A nanobody against an Aha1 family protein

The starting design is a nanobody modelled against an Activator of Hsp90 ATPase 1 (Aha1) family protein from Actinomycetes, which it meets mainly through its CDR2 loop. All structures and changes in binding described here are computed, not measured.

Target sequence: MSATPGLTKDAGWELGVRRTVPVPLDAVWDYLLGDGLALWLGAAELGTRKGDAYVTGQGVRGELRSRTERVRVRLTWRPPDSTHDSTLQITVSPAATGTTIGIHQERLASAFERELMLAHWREVAERIAVALSPG

Starting design: QVQLVESGGGLVQAEGSLRLSCLVSGDISGNDPLGWYRQAPGKQREFVARILFGVFIKYADSVRGRFTISKDNSKKTLYLQMGSLQPEDTAVYYCRLEKEGDYWGQGTQVTVSS

The two are predicted to dock like this:
């Protein structure tokens, strides 16, 4: 049985993107769950409990799976034209020069979709880093 | 098998506007990105704009603020509204549907005179 990176046998493909920014962790977290939601998820009010539903202004919908303040948020994720759900996870962790932001997505349907979503999340991570830059 | 047909190109004065259309022979809802690319004489084809899942839009920096991508799933049509056109926007514009088969239209010429 050959193991292909990024693929699970029945669950599909997954990806990860990381970006370190020179900003304190609490500020990064507050941005990502506040004004920064518009960059990575869309305008929405996220709850704090497993199962809390969300719908963004442009129709992305899903449910909160877990939320650990200053560490991680995990949610299901379905844009309006999507034919399936996936799971999206955002993390923050300390780094020597600031804070590392992690974006992880799983339950992608194909290697092709994984490649598309990887490009998308890399751009989102860059936009977050720019938004958090001083000046 | 998917076919894409662009229309709406032409000659326009600088600072003018054009709207490009791309008619797709299949359903355009779903995961597959739809987008616009362009190729000027002597240059490589370059990205202009794309829409993913109907909501995630990306623009090349050179067109941000001047061009607007949109789609109408019921009409199976992708649009590019181009404003504040400059001679540097002169190119053949291509519609692209990004699937494993990767589909392109034949292109439509846009020429911006000074």
């Amino acid at each position: 049985m050959s193991a292909t990176p990024g693929l699970t046998k029945d669950a599909g493909w997954e990806l990860g993107v990381r970006r370190t920014v020179p900003v304190p962790l609490d500020a990064v977290w507050d941005y990502l769950l506040g004004d920064g939601l518009a960059l990575w998820l869309g305008a929405a009010e996220l709850g704090t409990r497993k199962g809390d539903a969300y719908v963004t202004g442009q129709g992305v919908r899903g449910e909160l799976r877990s939320r650990t303040e200053r560490v991680r948020v995990r949610l299901t994720w379905r844009p309006p034209d999507s034919t399936h759900d996936s799971t999206l996870q955002i993390t923050v962790s300390p780094a020597a020069t600031g804070t590392t932001i992690g974006i992880h997505q799983e339950r992608l349907a194909s290697a092709f979709e994984r490649e598309l979503m990887l490009a998308h999340w890399r751009e989102v991570a860059e936009r977050i880093a720019v938004a958090l830059s001083p000046g | 098998q998917v076919q894409l047909v662009e229309s709406g190109g032409g000659l326009v004065q600088a600072e003018g506007s054009l709207r490009l259309s791309c008619l797709v022979s299949g359903d355009i809802s779903g995961n597959d990105p739809l987008g616009w690319y362009r190729q000027a004489p002597g240059k490589q084809r370059e990205f202009v704009a794309r829409i993913l899942f109907g909501v995630f839009i990306k623009y090349a920096d050179s067109v941000r603020g001047r061009f607007t991508i949109s789609k109408d799933n019921s009409k199976k049509t992708l649009y590019l509204q181009m404003g504040s056109l400059q001679p540097e926007d002169t190119a053949v514009y291509y519609c692209r549907l990004e699937k494993e088969g990767d589909y392109w239209g034949q292109g439509t010429q846009v020429t911006v005179s000074s």

Residues are numbered sequentially along each chain, not by an antibody scheme. In the binder's CDR2, Phe53, Val55 and Phe56 cover a target patch around Trp77, Pro79, Pro80, Met117 and His120, while Lys58 forms a salt bridge with target Glu123. In CDR1, Asn31 hydrogen-bonds to target Ser82 and Thr83, and Pro33 rests on target Leu116. The binder's framework contributes Lys71 and Asn73, which both engage Asp81 in a target loop.

The first trial mutates binder Ser29 to Tyr, which is predicted to leave affinity about the same. Neither side chain makes a lasting contact with the target from this CDR1 position, so the added ring appears to have nothing to grip. Ser29 stays.

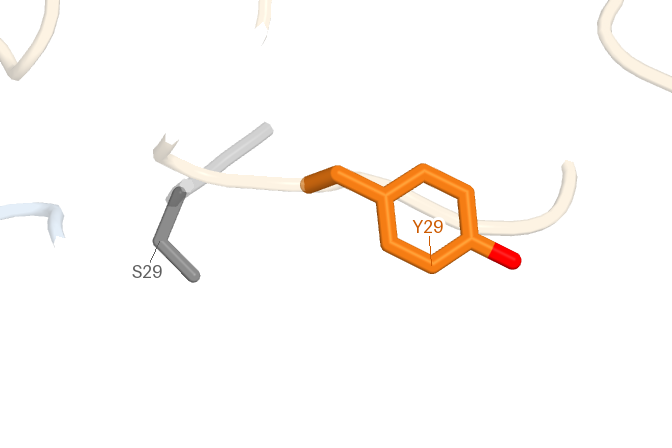
Ser29 to Tyr, with the earlier binder laid onto the new pose, the old side chain gray and the new one orange; target residues, blue in other close-ups, are too distant to be drawn. Dashes in these pictures mark polar contacts in a single prediction; the text follows the consensus of the predictions, so the two can differ.

When Glu98 to Arg is introduced into the binder's CDR3, predicted binding improves. The glutamate only grazes target Phe112 and Leu116, whereas arginine lies against Phe112 and forms a salt bridge with target Glu115. A long, positive side chain probably suits this acidic helix better than a negative one. Binder Asn31 also gains a hydrogen bond to target Glu113, and Arg98 is carried forward.

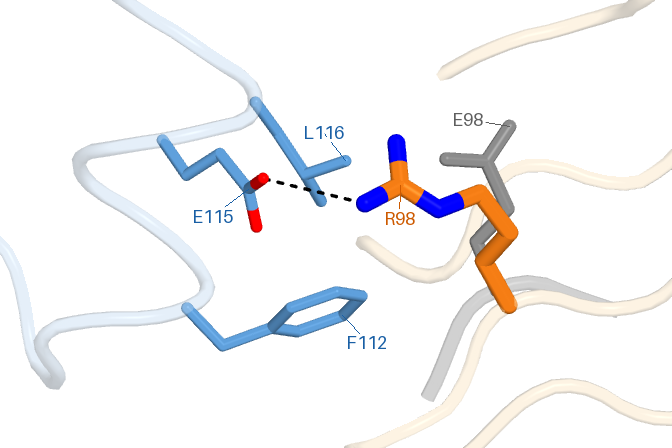
Glu98 to Arg, with target Phe112, Glu115 and Leu116.

The modelled complex suggests that binder Val55 to Phe loosens binding relative to the best design so far. The ring keeps valine's contacts with target Gln58 and Pro80 and also reaches Val60. However, binder Phe53 loses its backbone hydrogen bond to target Asp81 and its contact with Ser82. The extra bulk may disturb how CDR2 sits, and valine is retained.

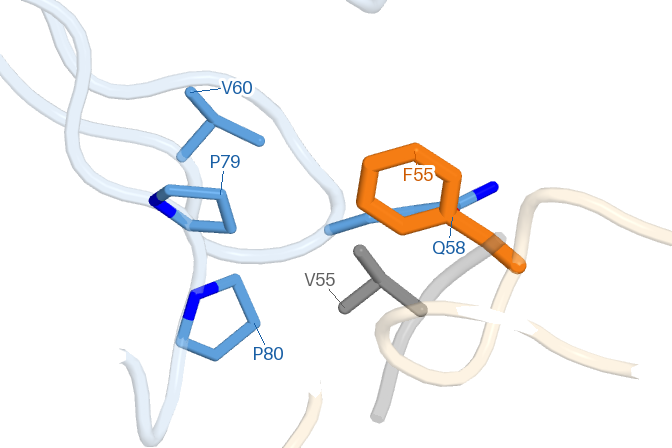
Val55 to Phe, with target Gln58, Val60, Pro79 and Pro80.

Judged against the best design so far, the Phe53 to Asn variant has a looser predicted hold. Phenylalanine spans target Trp77, Pro79, Ser82 and Met117, but asparagine keeps only Pro79 and loses the backbone bond to target Asp81. A small amide seems a poor substitute on this largely nonpolar surface, and the mutation is dropped.

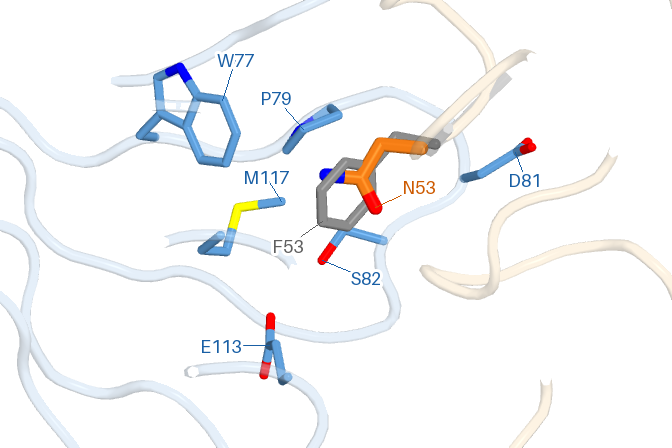
Phe53 to Asn, with target residues including Trp77, Pro79, Ser82 and Met117.

Incorporating Asn31 to Phe into the binder is expected to make little difference to affinity. A hydrogen bond to target Glu113 gives way to packing against target Phe112, Glu113 and Leu116, apparently an even trade. Asn31 is left in place.

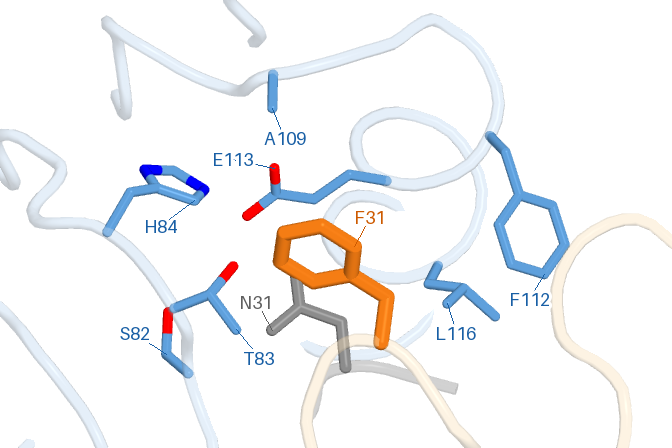
Asn31 to Phe, with target residues including Phe112, Glu113 and Leu116.

When Leu52 to Ile is made in CDR2, computed binding declines. Leucine rests against target His120, while isoleucine merely brushes target Met117. The two are the same size, but isoleucine branches nearer the backbone, so shape is the likely cause. Leucine stays.

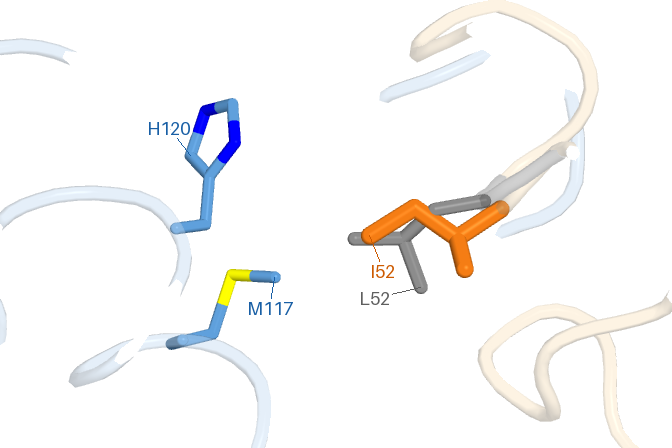
Leu52 to Ile, with target Met117 and His120.

What Gly30 to Val in CDR1 produces is weaker predicted binding. The glycine backbone hydrogen-bonds to the backbone of target Asp81, whereas valine only skims Asp81 and Thr83. A branched side chain may hinder that close approach, and glycine is kept.

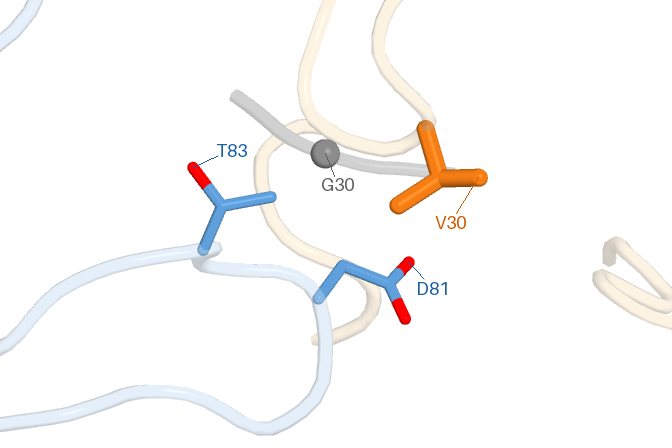
Gly30 to Val, with target Asp81 and Thr83.

Modelling suggests that binder Pro33 to Val tightens binding. Both residues sit against target Leu116, and binder Gly54 actually loses a backbone hydrogen bond to target Asp81, so the contacts do not explain the gain. Val33 joins Arg98 in the best design so far.

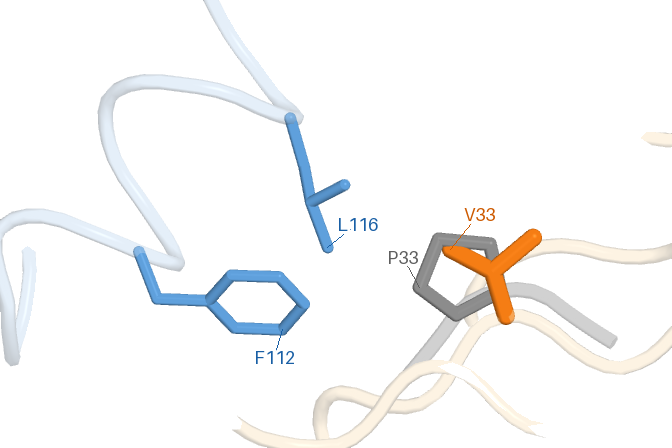
Pro33 to Val, with target Phe112 and Leu116.

Tried again on this updated binder, Phe53 to Asn gives a looser predicted hold. Contact with target Ser82 and Met117 disappears, leaving Pro79. A new hydrogen bond from binder Asn31 to target His84 evidently does not compensate, and Phe53 remains.

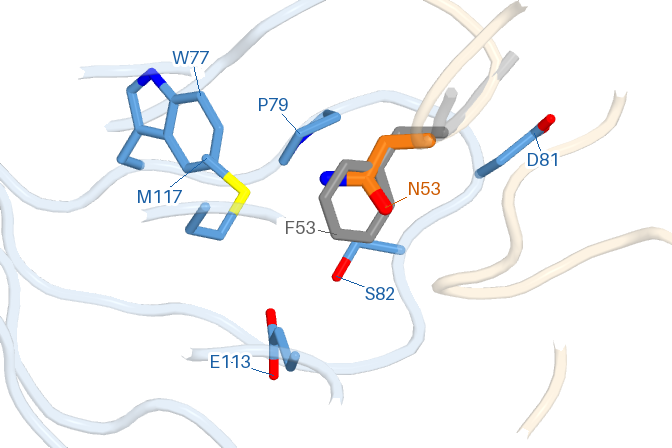
Phe53 to Asn, with target residues including Pro79, Ser82 and Met117.

Incorporating Phe56 to Val into CDR2 is predicted to leave affinity roughly unchanged. Valine still meets target Trp77 and His120, and exchanges Pro79 for Met117. Elsewhere, binder Gly54 regains its bond to target Asp81, but binder Arg50 and Arg98 lose their salt bridges. The gains and losses may cancel, and Phe56 is kept.

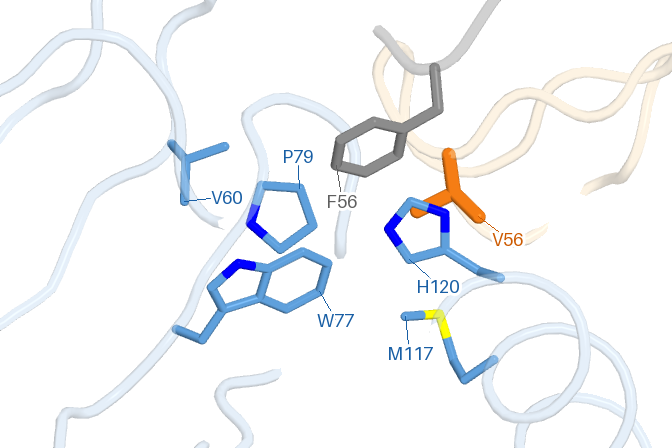
Phe56 to Val, with target Val60, Trp77, Pro79, Met117 and His120.

When Gly54 to Pro is introduced into the best design so far, predicted binding declines sharply. Glycine lightly touches target Asp81, but the proline variant cannot be placed reliably on the target, so its contacts are unknown. Proline restricts the backbone and lacks an amide hydrogen, either of which might upset this part of CDR2. The mutation is discarded.

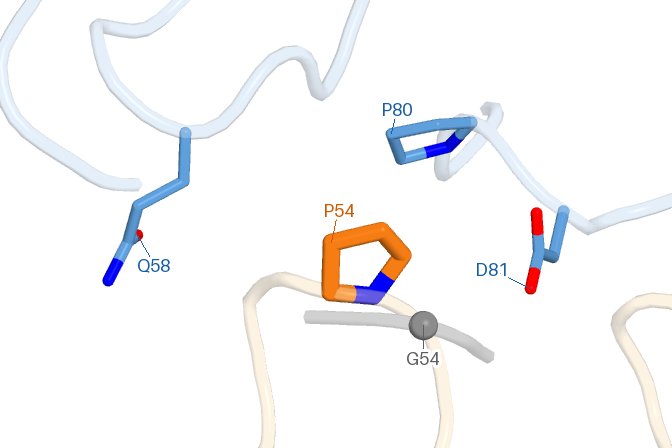
Gly54 to Pro, with the variant laid onto the earlier design's pose beside target Gln58, Pro80 and Asp81.

Together, binder Asn31 to Phe and Asp32 to Asn produce tighter predicted binding. Position 31 goes from glancing contacts to no stable ones, while position 32, previously unengaged, now lies against target Phe112 and Leu116. Binder Phe53 also reaches Leu116, and binder Glu100 hydrogen-bonds to target Ser110, although the binder's Gly30 backbone bond and Arg98 salt bridge are lost. Removing a negative charge may help CDR1 approach the acidic helix, but Asn32 is not tested alone, so the credit belongs to the pair. Both are carried forward.

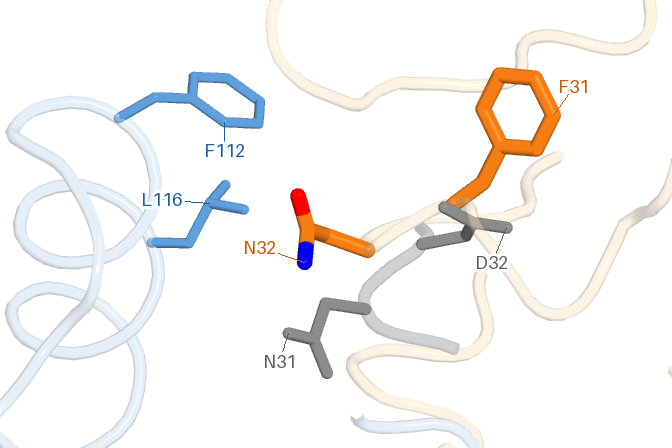
Asn31 to Phe and Asp32 to Asn, with the earlier binder laid onto the new pose beside target Phe112 and Leu116.

The modelled complex suggests that combining Arg50 to Leu with Phe53 to Thr in CDR2 loosens binding. Leucine gives up arginine's faint contact with target Glu123. Threonine keeps target Pro79 but loses Glu113, Leu116 and Met117, and binder Asn32 leaves the helix as Phe31 moves onto it. This echoes the earlier losses of the Phe53 ring, though the two mutations cannot be separated. Neither is kept.

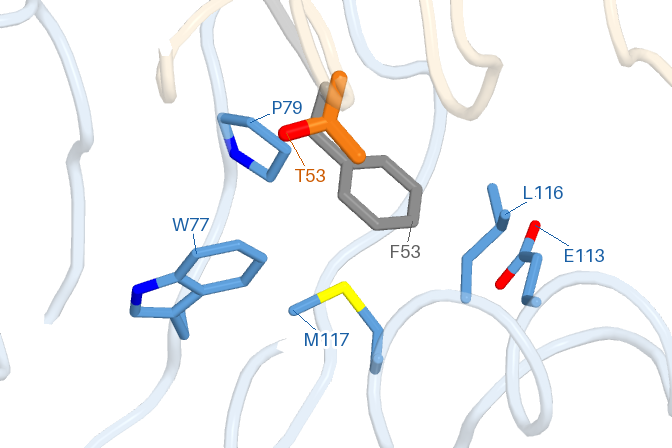
Phe53 to Thr, with target Trp77, Pro79, Glu113, Leu116 and Met117.

Judged against the best design so far, the Gly54 to Tyr variant is predicted to hold the target less firmly. Tyrosine adds packing against target Pro80 and Asp81, but binder Asn32 loses target Phe112 and Leu116, and binder Phe53 loses target Glu113. Accommodating the large ring may shift the binder on the helix, and tyrosine is set aside.

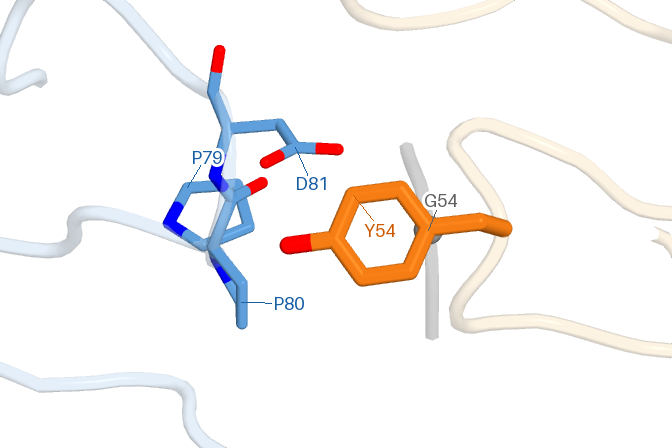
Gly54 to Tyr, with target Pro79, Pro80 and Asp81.

Incorporating Gly54 to Ser into the binder is predicted to boost affinity. Where glycine only grazes target Asp81, serine sits against it and forms a hydrogen bond, although binder Phe53 loses contact with target Pro79. Serine seems to supply a polar partner without tyrosine's bulk or proline's rigidity. Ser54 is carried forward.

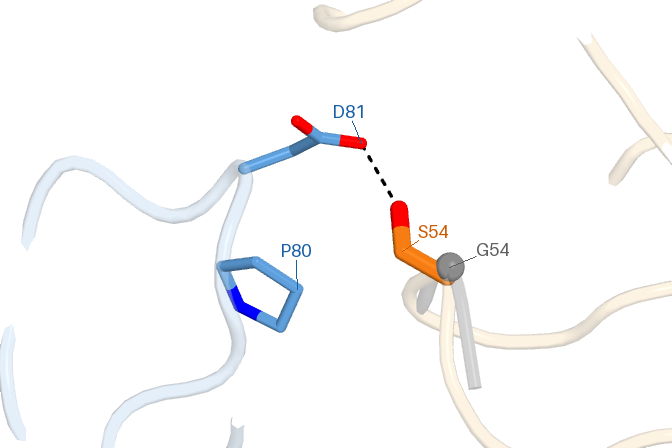
Gly54 to Ser, with target Pro80 and Asp81.

When binder Lys58 to Gln is introduced, computed binding declines. The salt bridge with target Glu123 becomes a hydrogen bond from a neutral amide, which suggests that the charge itself matters here. Lysine is retained.

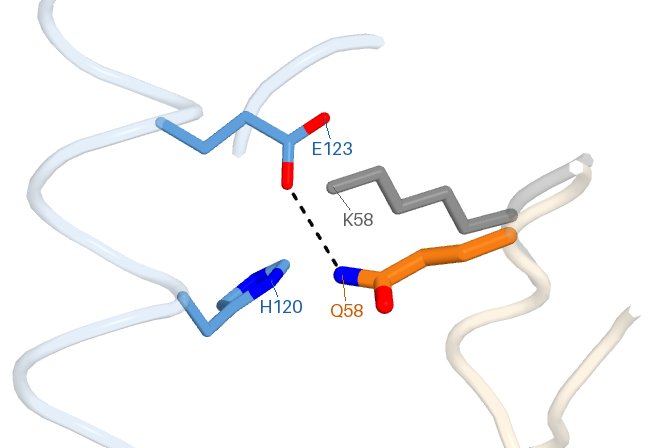
Binder Lys58 to Gln, with target His120 and Glu123.

The best design overall carries Asn31 to Phe, Asp32 to Asn, Pro33 to Val, Gly54 to Ser and Glu98 to Arg. It is predicted to bind far better than the starting design, and its interface is modelled with confidence.

Final design: QVQLVESGGGLVQAEGSLRLSCLVSGDISGFNVLGWYRQAPGKQREFVARILFSVFIKYADSVRGRFTISKDNSKKTLYLQMGSLQPEDTAVYYCRLRKEGDYWGQGTQVTVSS

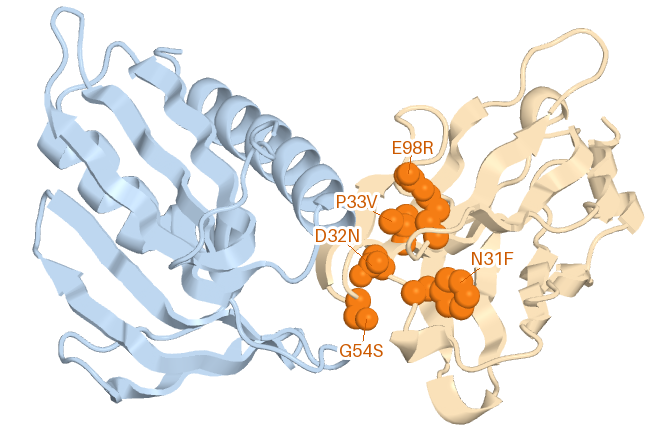
The final complex, with the target pale blue, the binder pale orange and the side chains that differ from the start as orange spheres.

Against this target, the predictions favor a hydrophobic CDR2. Binder Leu52 and Phe53 cover the target helix around Leu116, Met117 and His120, while binder Val55 and Phe56 cover the patch around target Trp77. Position 56 tolerates valine, but the other three do better than their tested replacements. Binder Val33 and Asn32, the latter introduced with Phe31, extend the interface over target Leu116 and Phe112, with binder Arg98 and Glu100 also against Phe112.

For the target's acidic residues, the predictions favor positive or hydrogen-bonding partners: binder Ser54, Lys71 and Asn73 at target Asp81, and binder Lys58 at target Glu123. In the binder, they argue against a small polar residue at 53, proline at 54, a bulky ring at 54 or 55, branching near the backbone at 30 or 52, and loss of the positive charge at 58.